# Reshaping a nanobody against a bacterial putative addiction module antidote protein

Target sequence: MKVKRKKIYPASRAYEEGLDKRLKSPEYAIAYLNVILEENDPDLLLLGLRDVARAYGFTQIAGSTGLNRESLYKALSKGRNPRIGTIMNVLSAMGCSMRLEPAKRARRKAA

Starting nanobody (VHH): QLQLQESGPGLVKPSETLSLTCTVSGGYIDPGLYRWGWIRQPPGKGLEWIGHILHIEYIKYNPSLENRVTISVDTSKNQFSLKLSSVTAADTAVYYCARLRRGSSGSLEAEVRGQGTLVTVSS

Predicted starting complex, target first:
Amino acid sequence: MKVKRKKIYPASRAYEEGLDKRLKSPEYAIAYLNVILEENDPDLLLLGLRDVARAYGFTQIAGSTGLNRESLYKALSKGRNPRIGTIMNVLSAMGCSMRLEPAKRARRKAA
Amino acid sequence: QLQLQESGPGLVKPSETLSLTCTVSGGYIDPGLYRWGWIRQPPGKGLEWIGHILHIEYIKYNPSLENRVTISVDTSKNQFSLKLSSVTAADTAVYYCARLRRGSSGSLEAEVRGQGTLVTVSS
């Protein structure tokens, strides 16, 4: 069985500053997380939520979740399994709600 | 308008490293909303996905190539790159850089693609 591998490319300060500015827009932040969700990878979702929390302010977001800043940062790290309630509280703090849509299919149509 | 252009040597010796650069113009590399990556087409075969960057800390590679491939980005130059080590004749292909998206089928599709560059691996 082949296992997909991920190589981590360290974030630069200039990249994070530009991203943080854009993520303060709720429309942009929603589009950003939706593209991330297409990968169906929990680690990537946690990274995306961490980016949004950083852009909004970790202290402010953490307050809405009932966690301190450091605990929230750790919870949104690769390999962690935060409670679904924590994830929902982060989304709520950014003014988002969750909706379900049918998954896209990988099969060819009408061939 | 967004344009992508591949550059790099068209001839690479076996066992050496294939190295290509994609220069993006008419827009900015914006990891997280878009996938920036590489595809190739060996002679007489279909397109093969090599890998892409979706997040600066999250690069995906084709499992068949992952031990030999590195994709990187230089945002100051608005470029991203491909390095494929230990090449053989099987790596001869037209290489495209692309902005990728997931289509309605869930498969990766080139939303915008460069013109392509032929890289031949030969003694």
């Amino acid at each position: 069985m082949k296992v997909k591998r991920k190589k981590i490319y360290p974030a630069s300060r200039a990249y994070e500053e530009g991203l943080d500015k854009r993520l303060k827009s709720p429309e942009y932040a929603i589009a950003y997380l939706n593209v991330i969700l297409e990968e169906n990878d929990p680690d990537l979702l946690l990274l995306g939520l961490r980016d949004v929390a950083r852009a909004y302010g970790f202290t402010q977001i953490a307050g809405s979740t009932g966690l301190n800043r450091e605990s929230l940062y750790k919870a949104l790290s690769k390999g962690r399994n935060p409670r679904i309630g924590t994830i929902m509280n982060v989304l709520s703090a950014m003014g988002c709600s969750m909706r379900l849509e049918p998954a896209k299919r990988a099969r060819r149509k009408a061939a | 308008q967004l344009q992508l252009q591949e550059s790099g040597p068209g001839l690479v010796k076996p066992s050496e490293t294939l190295s290509l650069t994609c220069t993006v113009s008419g827009g900015y590399i914006d990891p997280g909303l878009y996938r920036w990556g590489w595809i190739r087409q060996p002679p007489g075969k279909g397109l093969e996905w090599i890998g892409h960057i979706l997040h600066i800390e999250y690069i995906k590679y084709n499992p068949s190539l992952e031990n030999r491939v590195t994709i990187s980005v230089d945002t100051s130059k608005n470029q991203f790159s491909l390095k494929l080590s230990s090449v053989t004749a099987a790596d001869t292909a037209v290489y495209y850089c692309a902005r990728l998206r997931r289509g309605s089928s869930g498969s990766l599709e080139a939303e915008v693609r460069g013109q392509g560059t032929l890289v031949t691996v030969s003694s």

The site on the antidote protein was largely helical, with an aromatic patch (Tyr15, Tyr28, Tyr32), an acidic stretch (Glu38, Glu39, Asp41) and a leucine pair (Leu44, Leu47) near Asp51. The nanobody engaged it mainly through its CDR1 and CDR2 loops. All structures and outcomes here were computed from models of the interface, and none was checked by experiment.

Numbering is sequential along each chain, without an antibody scheme. Swaps always refer to the binder, and each variant was built on the best design so far, the baseline.

## The aromatic patch and the leucine pair

P31M and S105W replaced a proline resting on target Tyr15 and a serine whose backbone hydrogen-bonded to target Ala106. Computed binding went down. Both new side chains only grazed the target, and binder Asp30 and Ile56 lost contacts as the pose shifted. Proline's rigidity may have helped position CDR1.

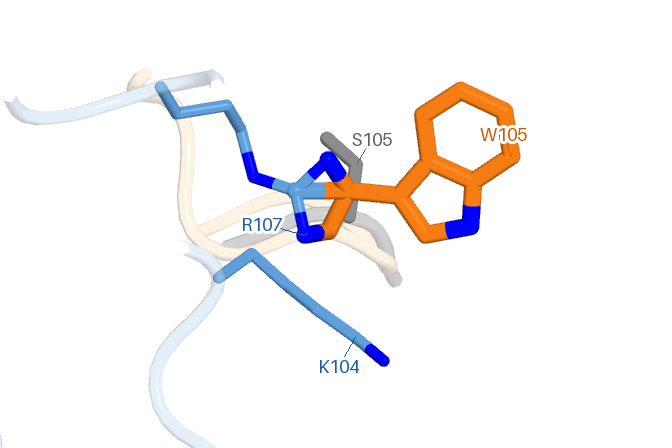
S105W near target Lys104 and Arg107, with the old side chain overlaid in gray, the new one orange and target residues blue. Only one of the repeated predictions is pictured each time, with dashes for its possible hydrogen bonds; a bond that most other predictions lack is treated as absent in the text.

D30E, G32F and I59T changed an aspartate bound to target Arg22 and Tyr28, a glycine in slight contact and an isoleucine with no steady partner. The variant was a poorer predicted binder. The phenylalanine reached target Tyr15, but the glutamate kept only the Arg22 salt bridge, so added bulk may have unsettled the loop.

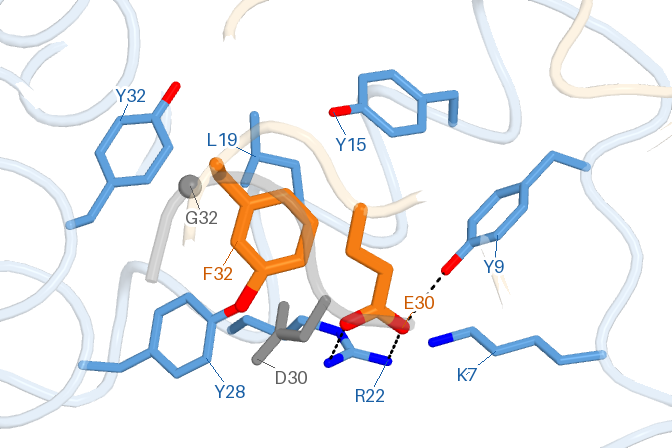
D30E and G32F with target Tyr15, Arg22 and Tyr28.

E57D shortened a glutamate that touched target Leu47 and paired with Arg50, while G106A altered a marginal CDR3 contact. The pair was predicted to be harmful. The aspartate, perhaps too short, missed Arg50, and binder Arg102 lost its salt bridge to target Glu39.

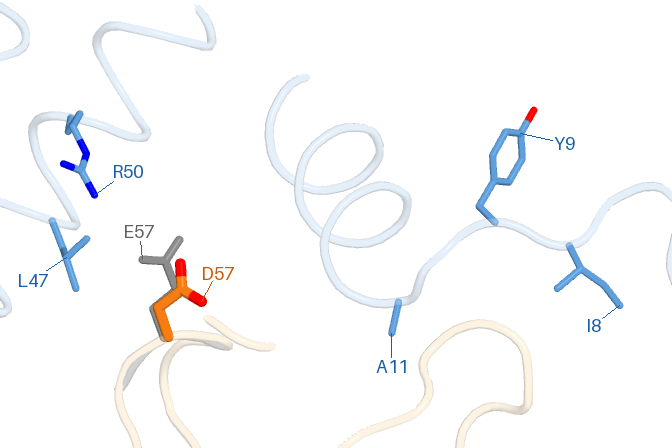
E57D with target Leu47 and Arg50.

G32Y and E57R replaced the lightly engaged CDR1 glycine and that same glutamate. Computed binding hardly moved, and the baseline stayed. The tyrosine entered the aromatic patch, and the arginine paired with target Asp51 but approached the target's positive Arg54. That repulsion, plus bonds lost by binder Asp30 and His55, may have offset the gains.

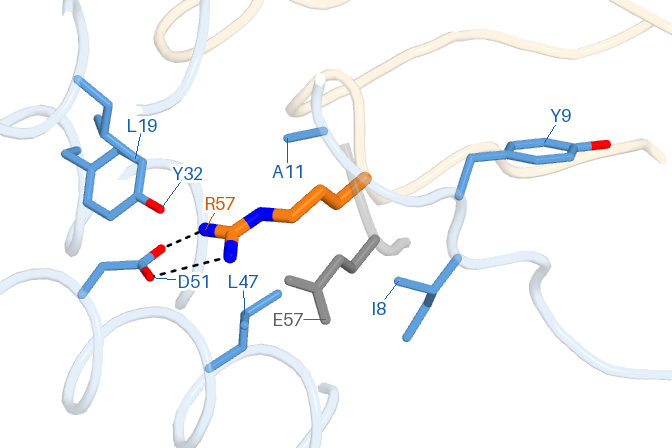
E57R with target Tyr9, Leu47 and Asp51.

## Around the acidic stretch

R35H, Y58F and R102W removed both arginines' salt bridges to the acidic stretch and a hydroxyl bonded to target Asp41. Computed binding fell. The histidine made little contact, the phenylalanine kept its packing, and the tryptophan hydrogen-bonded to target Glu39. Losing positive charge opposite these acids was a plausible cost.

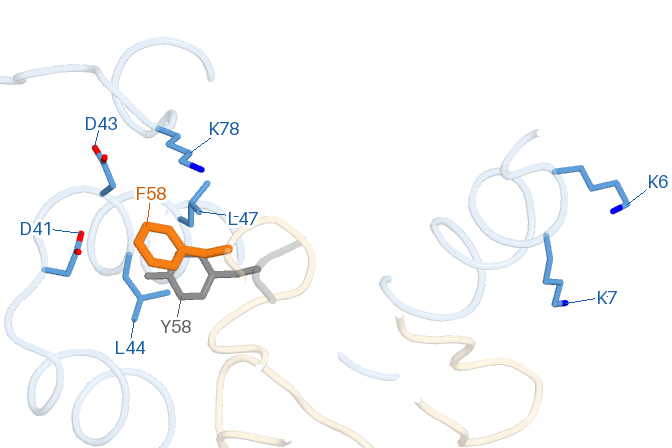
Y58F with target Asp41, Leu44 and Leu47.

H52K and Y61W replaced a histidine brushing target Glu39 and a tyrosine without a stable contact. They were predicted to be deleterious. The new lysine paired with Glu39 while binder Lys60 let go of it, apparently just trading one salt bridge for another.

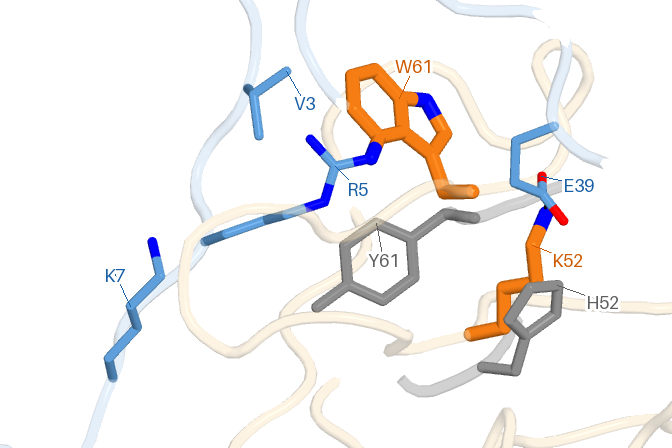
H52K and Y61W with target Arg5, Lys7 and Glu39.

D30S and Y58H replaced the aspartate bound to target Arg22 and Tyr28 and the tyrosine against target Asp41 and Leu44. Computed binding went up, and this became the baseline. Both new residues made fewer contacts, but the backbones of binder Pro31 and Gly32 gained hydrogen bonds to target Tyr28 and Tyr15, respectively. The smaller serine may have let CDR1 settle closer, although neither swap was tested alone.

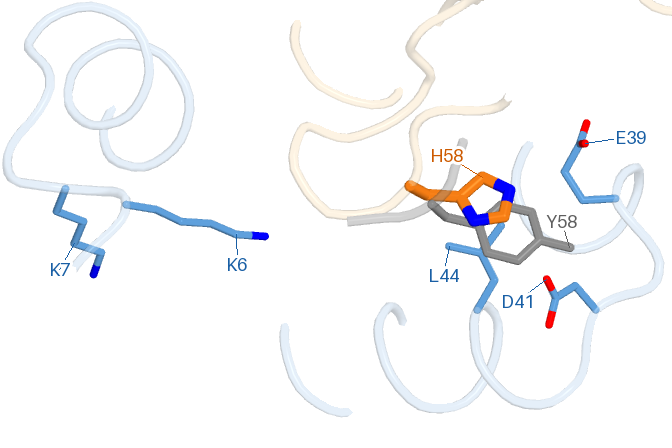
Y58H with target Glu39, Asp41 and Leu44.

R35Y, H58Y and L108Y replaced an arginine paired with target Glu38 and Glu39, a histidine on target Leu44 and an unengaged leucine. The set was predicted to be neutral and was not kept. All three tyrosines hydrogen-bonded to Glu39, possibly compensating for the lost salt bridges.

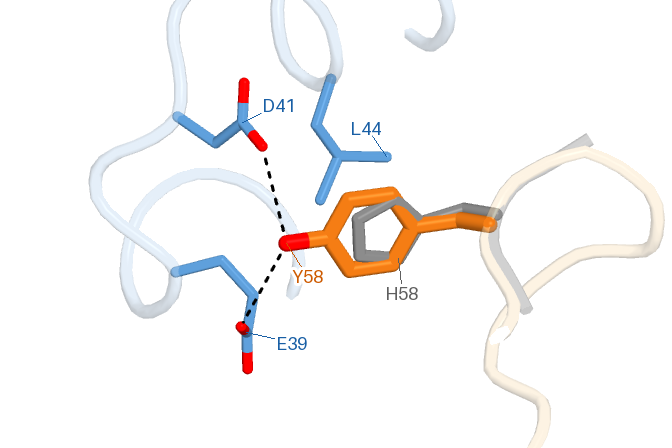
H58Y with target Glu39, Asp41 and Leu44.

## The CDR1 backbone and the CDR2 edge

P31L, G32F and R35Y changed both residues whose backbones bonded to the aromatic patch, along with the arginine at the target's glutamates. Computed binding dropped sharply. No reliable pose emerged, so contacts could not explain the result.

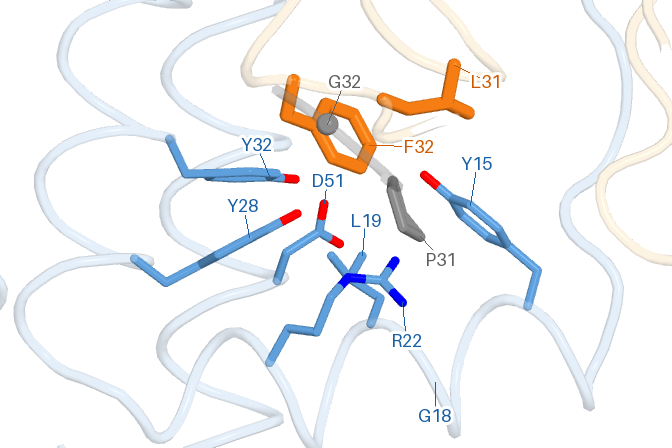
P31L and G32F with target Tyr15, Leu19 and Tyr28.

E57Q, H58Y and S104Y altered residues lying on target Leu47, lying on Leu44 and skimming Lys104, respectively. The swaps were predicted to be harmless, but the baseline stood. The glutamine retained Leu47, binder Tyr58 regained its bond to target Asp41, and the CDR3 tyrosine stayed peripheral. This hinted that the earlier gain had not required histidine.

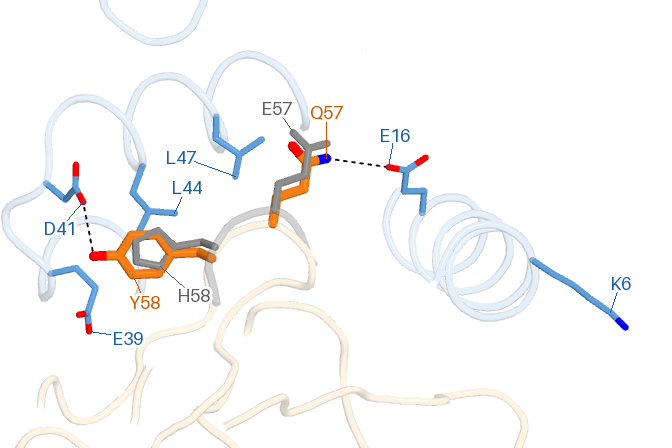
H58Y and E57Q with target Glu16, Asp41 and Leu47.

R35I, E57V and K60G removed the arginine's salt bridges, a glutamate on target Leu47 and a lysine now only near target Glu39. This was a far poorer predicted binder. It could not be placed with confidence, leaving lost attraction to the acidic stretch as only a guess.

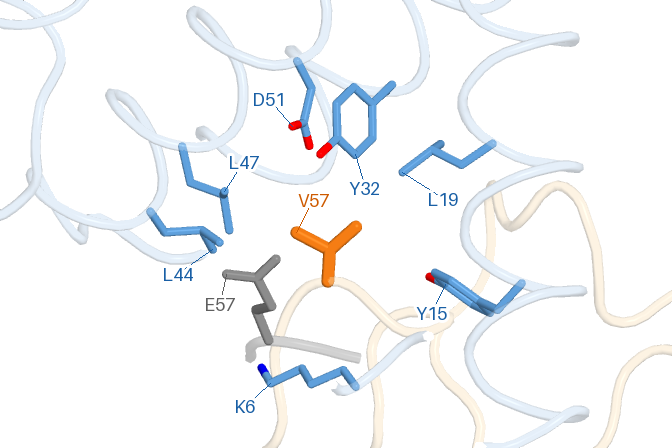
E57V overlaid on the baseline pose, with target Leu44, Leu47 and Asp51.

R35L, E57G and G103L changed the same arginine and glutamate, plus a glycine grazing target Lys104. Computed binding went far down. None of the replacements engaged well, and binder His55 lost target Leu47 and Asp51. Leucine was probably a poor partner for the acids that arginine had held.

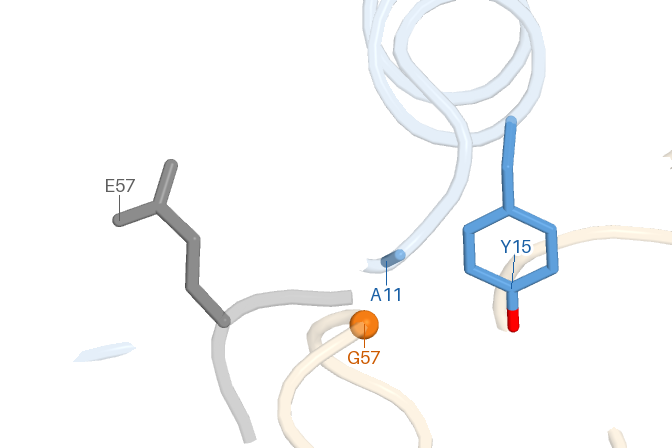
E57G near target Ala11 and Tyr15, with the old binder overlaid on the new pose.

H58Y, K60R and G106P replaced the histidine on target Leu44, the lysine near target Glu39 and a peripheral glycine. The combination was predicted to be beneficial and became the baseline. The tyrosine spread across target Val3, Glu39 and Leu44 and hydrogen-bonded to Asp41. The new arginine paired with Glu39, binder Arg102 switched to target Glu38, and the proline stayed marginal. Fuller pairing of the acids may have helped, though the swaps' contributions could not be separated.

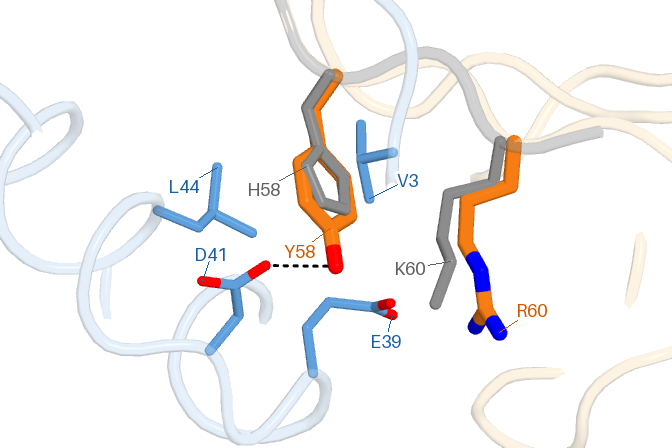
H58Y and K60R with target Val3, Glu39, Asp41 and Leu44.

## The loops around target Tyr15

I56S and L108Y replaced an isoleucine nestled against target Ser12 and Tyr15 and the unengaged CDR3 leucine. They were predicted to be very harmful. The serine bonded to target Glu16 instead, and the tyrosine found no steady partner. A polar bond seemingly could not replace hydrophobic packing.

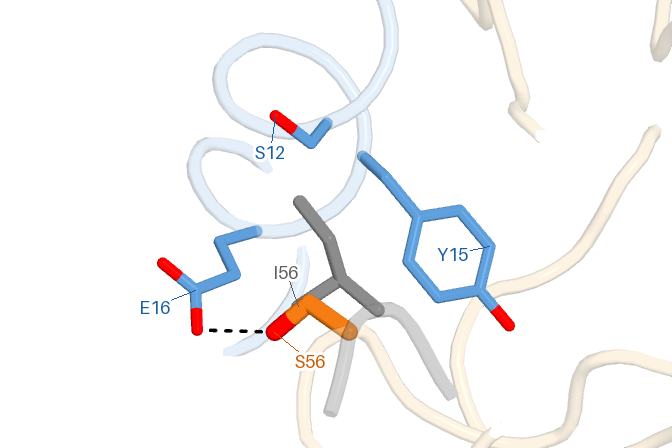
I56S with target Ser12, Tyr15 and Glu16.

R35Y, E57G and I59T changed the arginine at the acids, a glutamate contacting target Arg5 and Leu47, and an isoleucine brushing target Val3. Computed binding fell steeply, with no dependable pose to explain why. The earlier tolerance of R35Y may have depended on its accompanying swaps.

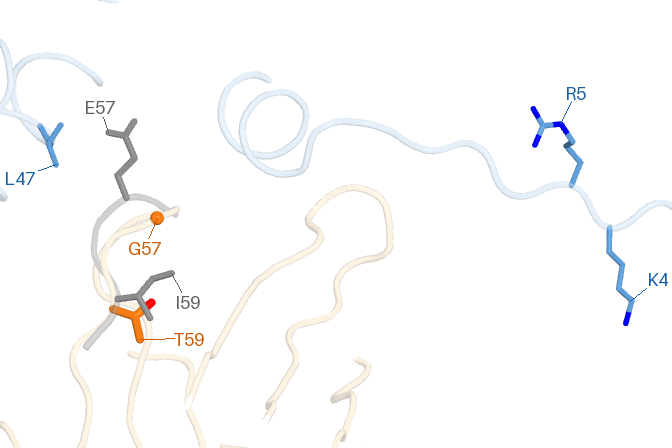
E57G and I59T with target Lys4, Arg5 and Leu47.

P31W, I56W and Y58W enlarged two residues touching target Tyr15 and the tyrosine bonded to target Asp41. The result was a much poorer predicted binder. Binder Trp58 preserved most of the tyrosine's contacts, but the other tryptophans left Tyr15, as did the backbone of binder Gly32. The patch probably could not accommodate both large rings.

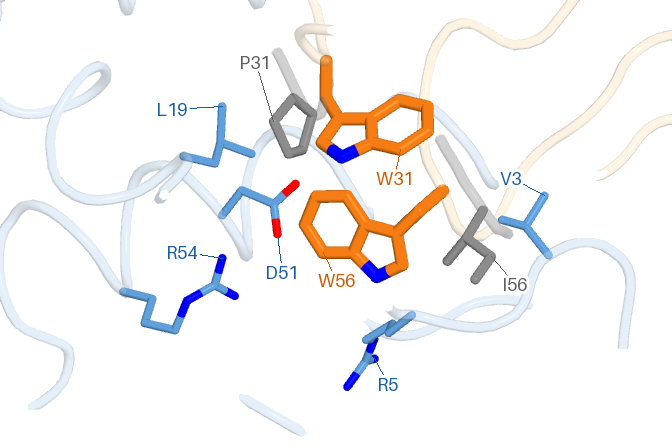
P31W and I56W near target Leu19 and Asp51, with the old binder overlaid on the new pose.

G32E and Y58I replaced the glycine bonded to target Tyr15 and the tyrosine spanning target Asp41 and Leu44. Computed binding went down markedly. The glutamate bonded to target Tyr15, Tyr28 and Arg22, yet binder Pro31 lost packing and the isoleucine scarcely reached the leucine pair. Those losses likely outweighed the new bonds.

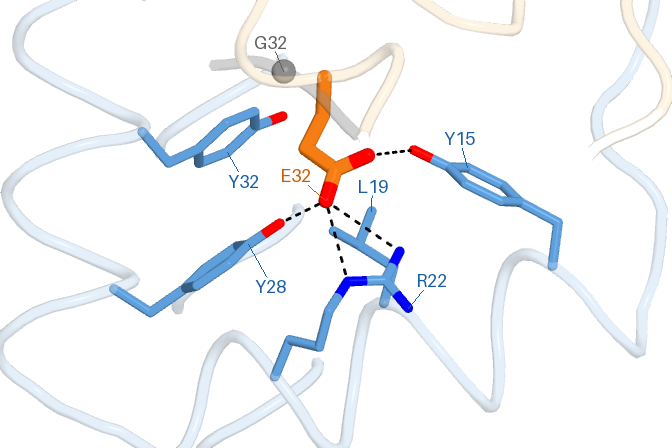
G32E with target Tyr15, Arg22 and Tyr28.

S30M, H55R and R102H changed a serine against target Tyr28, a histidine bonded to target Tyr32 and Asp51, and an arginine paired with target Glu38. They were predicted to be strongly deleterious. The new arginine kept the histidine's partners, but the methionine left Tyr28, the Glu38 bridge vanished, and binder Gly32 lost its backbone bond. Longer side chains may have displaced the loops.

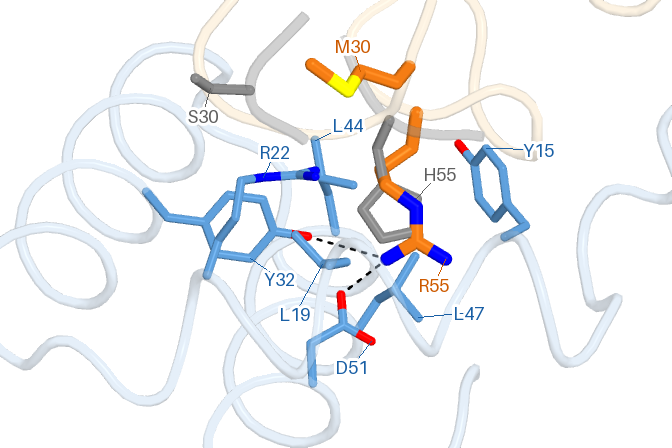
H55R and S30M with target Arg22, Tyr32 and Asp51.

P31E and I59Y replaced the proline seated among target Tyr15, Leu19 and Arg22 and an isoleucine skimming target Val3 and Lys4. Computed binding fell greatly. No trustworthy pose was available to inspect, though a flexible, charged residue would plausibly suit proline's seat badly.

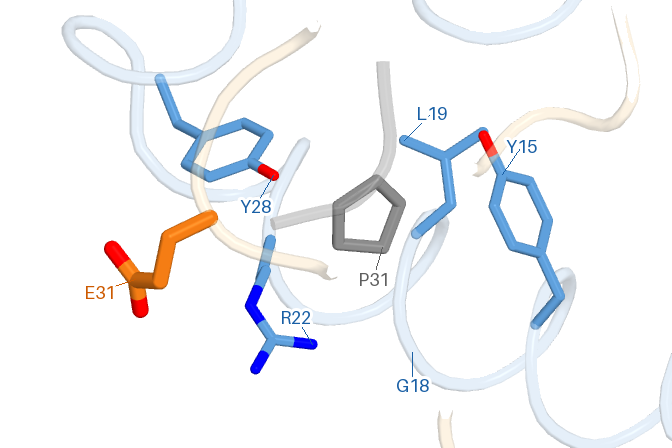
P31E overlaid on the baseline pose, with target Tyr15, Leu19 and Arg22.

## The whole interface

The best design carried D30S, K60R and G106P, with binder Tyr58 restored. It was a far better predicted binder than the start, and its interface was modelled with moderate confidence.

Final sequence: QLQLQESGPGLVKPSETLSLTCTVSGGYISPGLYRWGWIRQPPGKGLEWIGHILHIEYIRYNPSLENRVTISVDTSKNQFSLKLSSVTAADTAVYYCARLRRGSSPSLEAEVRGQGTLVTVSS

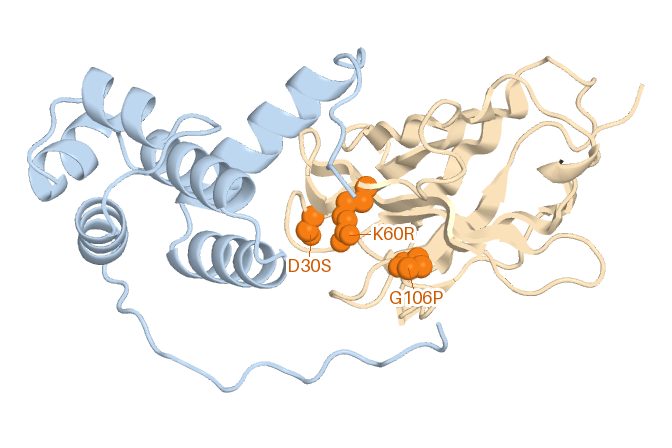
The final complex, with the target pale blue, the binder pale orange and side chains differing from the start as orange spheres.

Because swaps always came in groups, preferences at single positions remained inferences. At the aromatic patch, the predictions favored a compact CDR1, with binder Ser30, Pro31 and Gly32 allowing backbone hydrogen bonds, and binder Leu33 and Ile56 supplying hydrophobic packing. Binder His55 linked target Tyr32 and Asp51. Opposite the acidic stretch, they favored arginines at binder positions 35, 60 and 102, with a polar aromatic residue at 58 against target Leu44.

The predictions argued against replacing binder Pro31, making position 56 small and polar or very bulky, trimming position 57, and putting aliphatic residues at 35 or 58. Above all, they favored keeping CDR1 seated and the target's acids paired over adding isolated new bonds.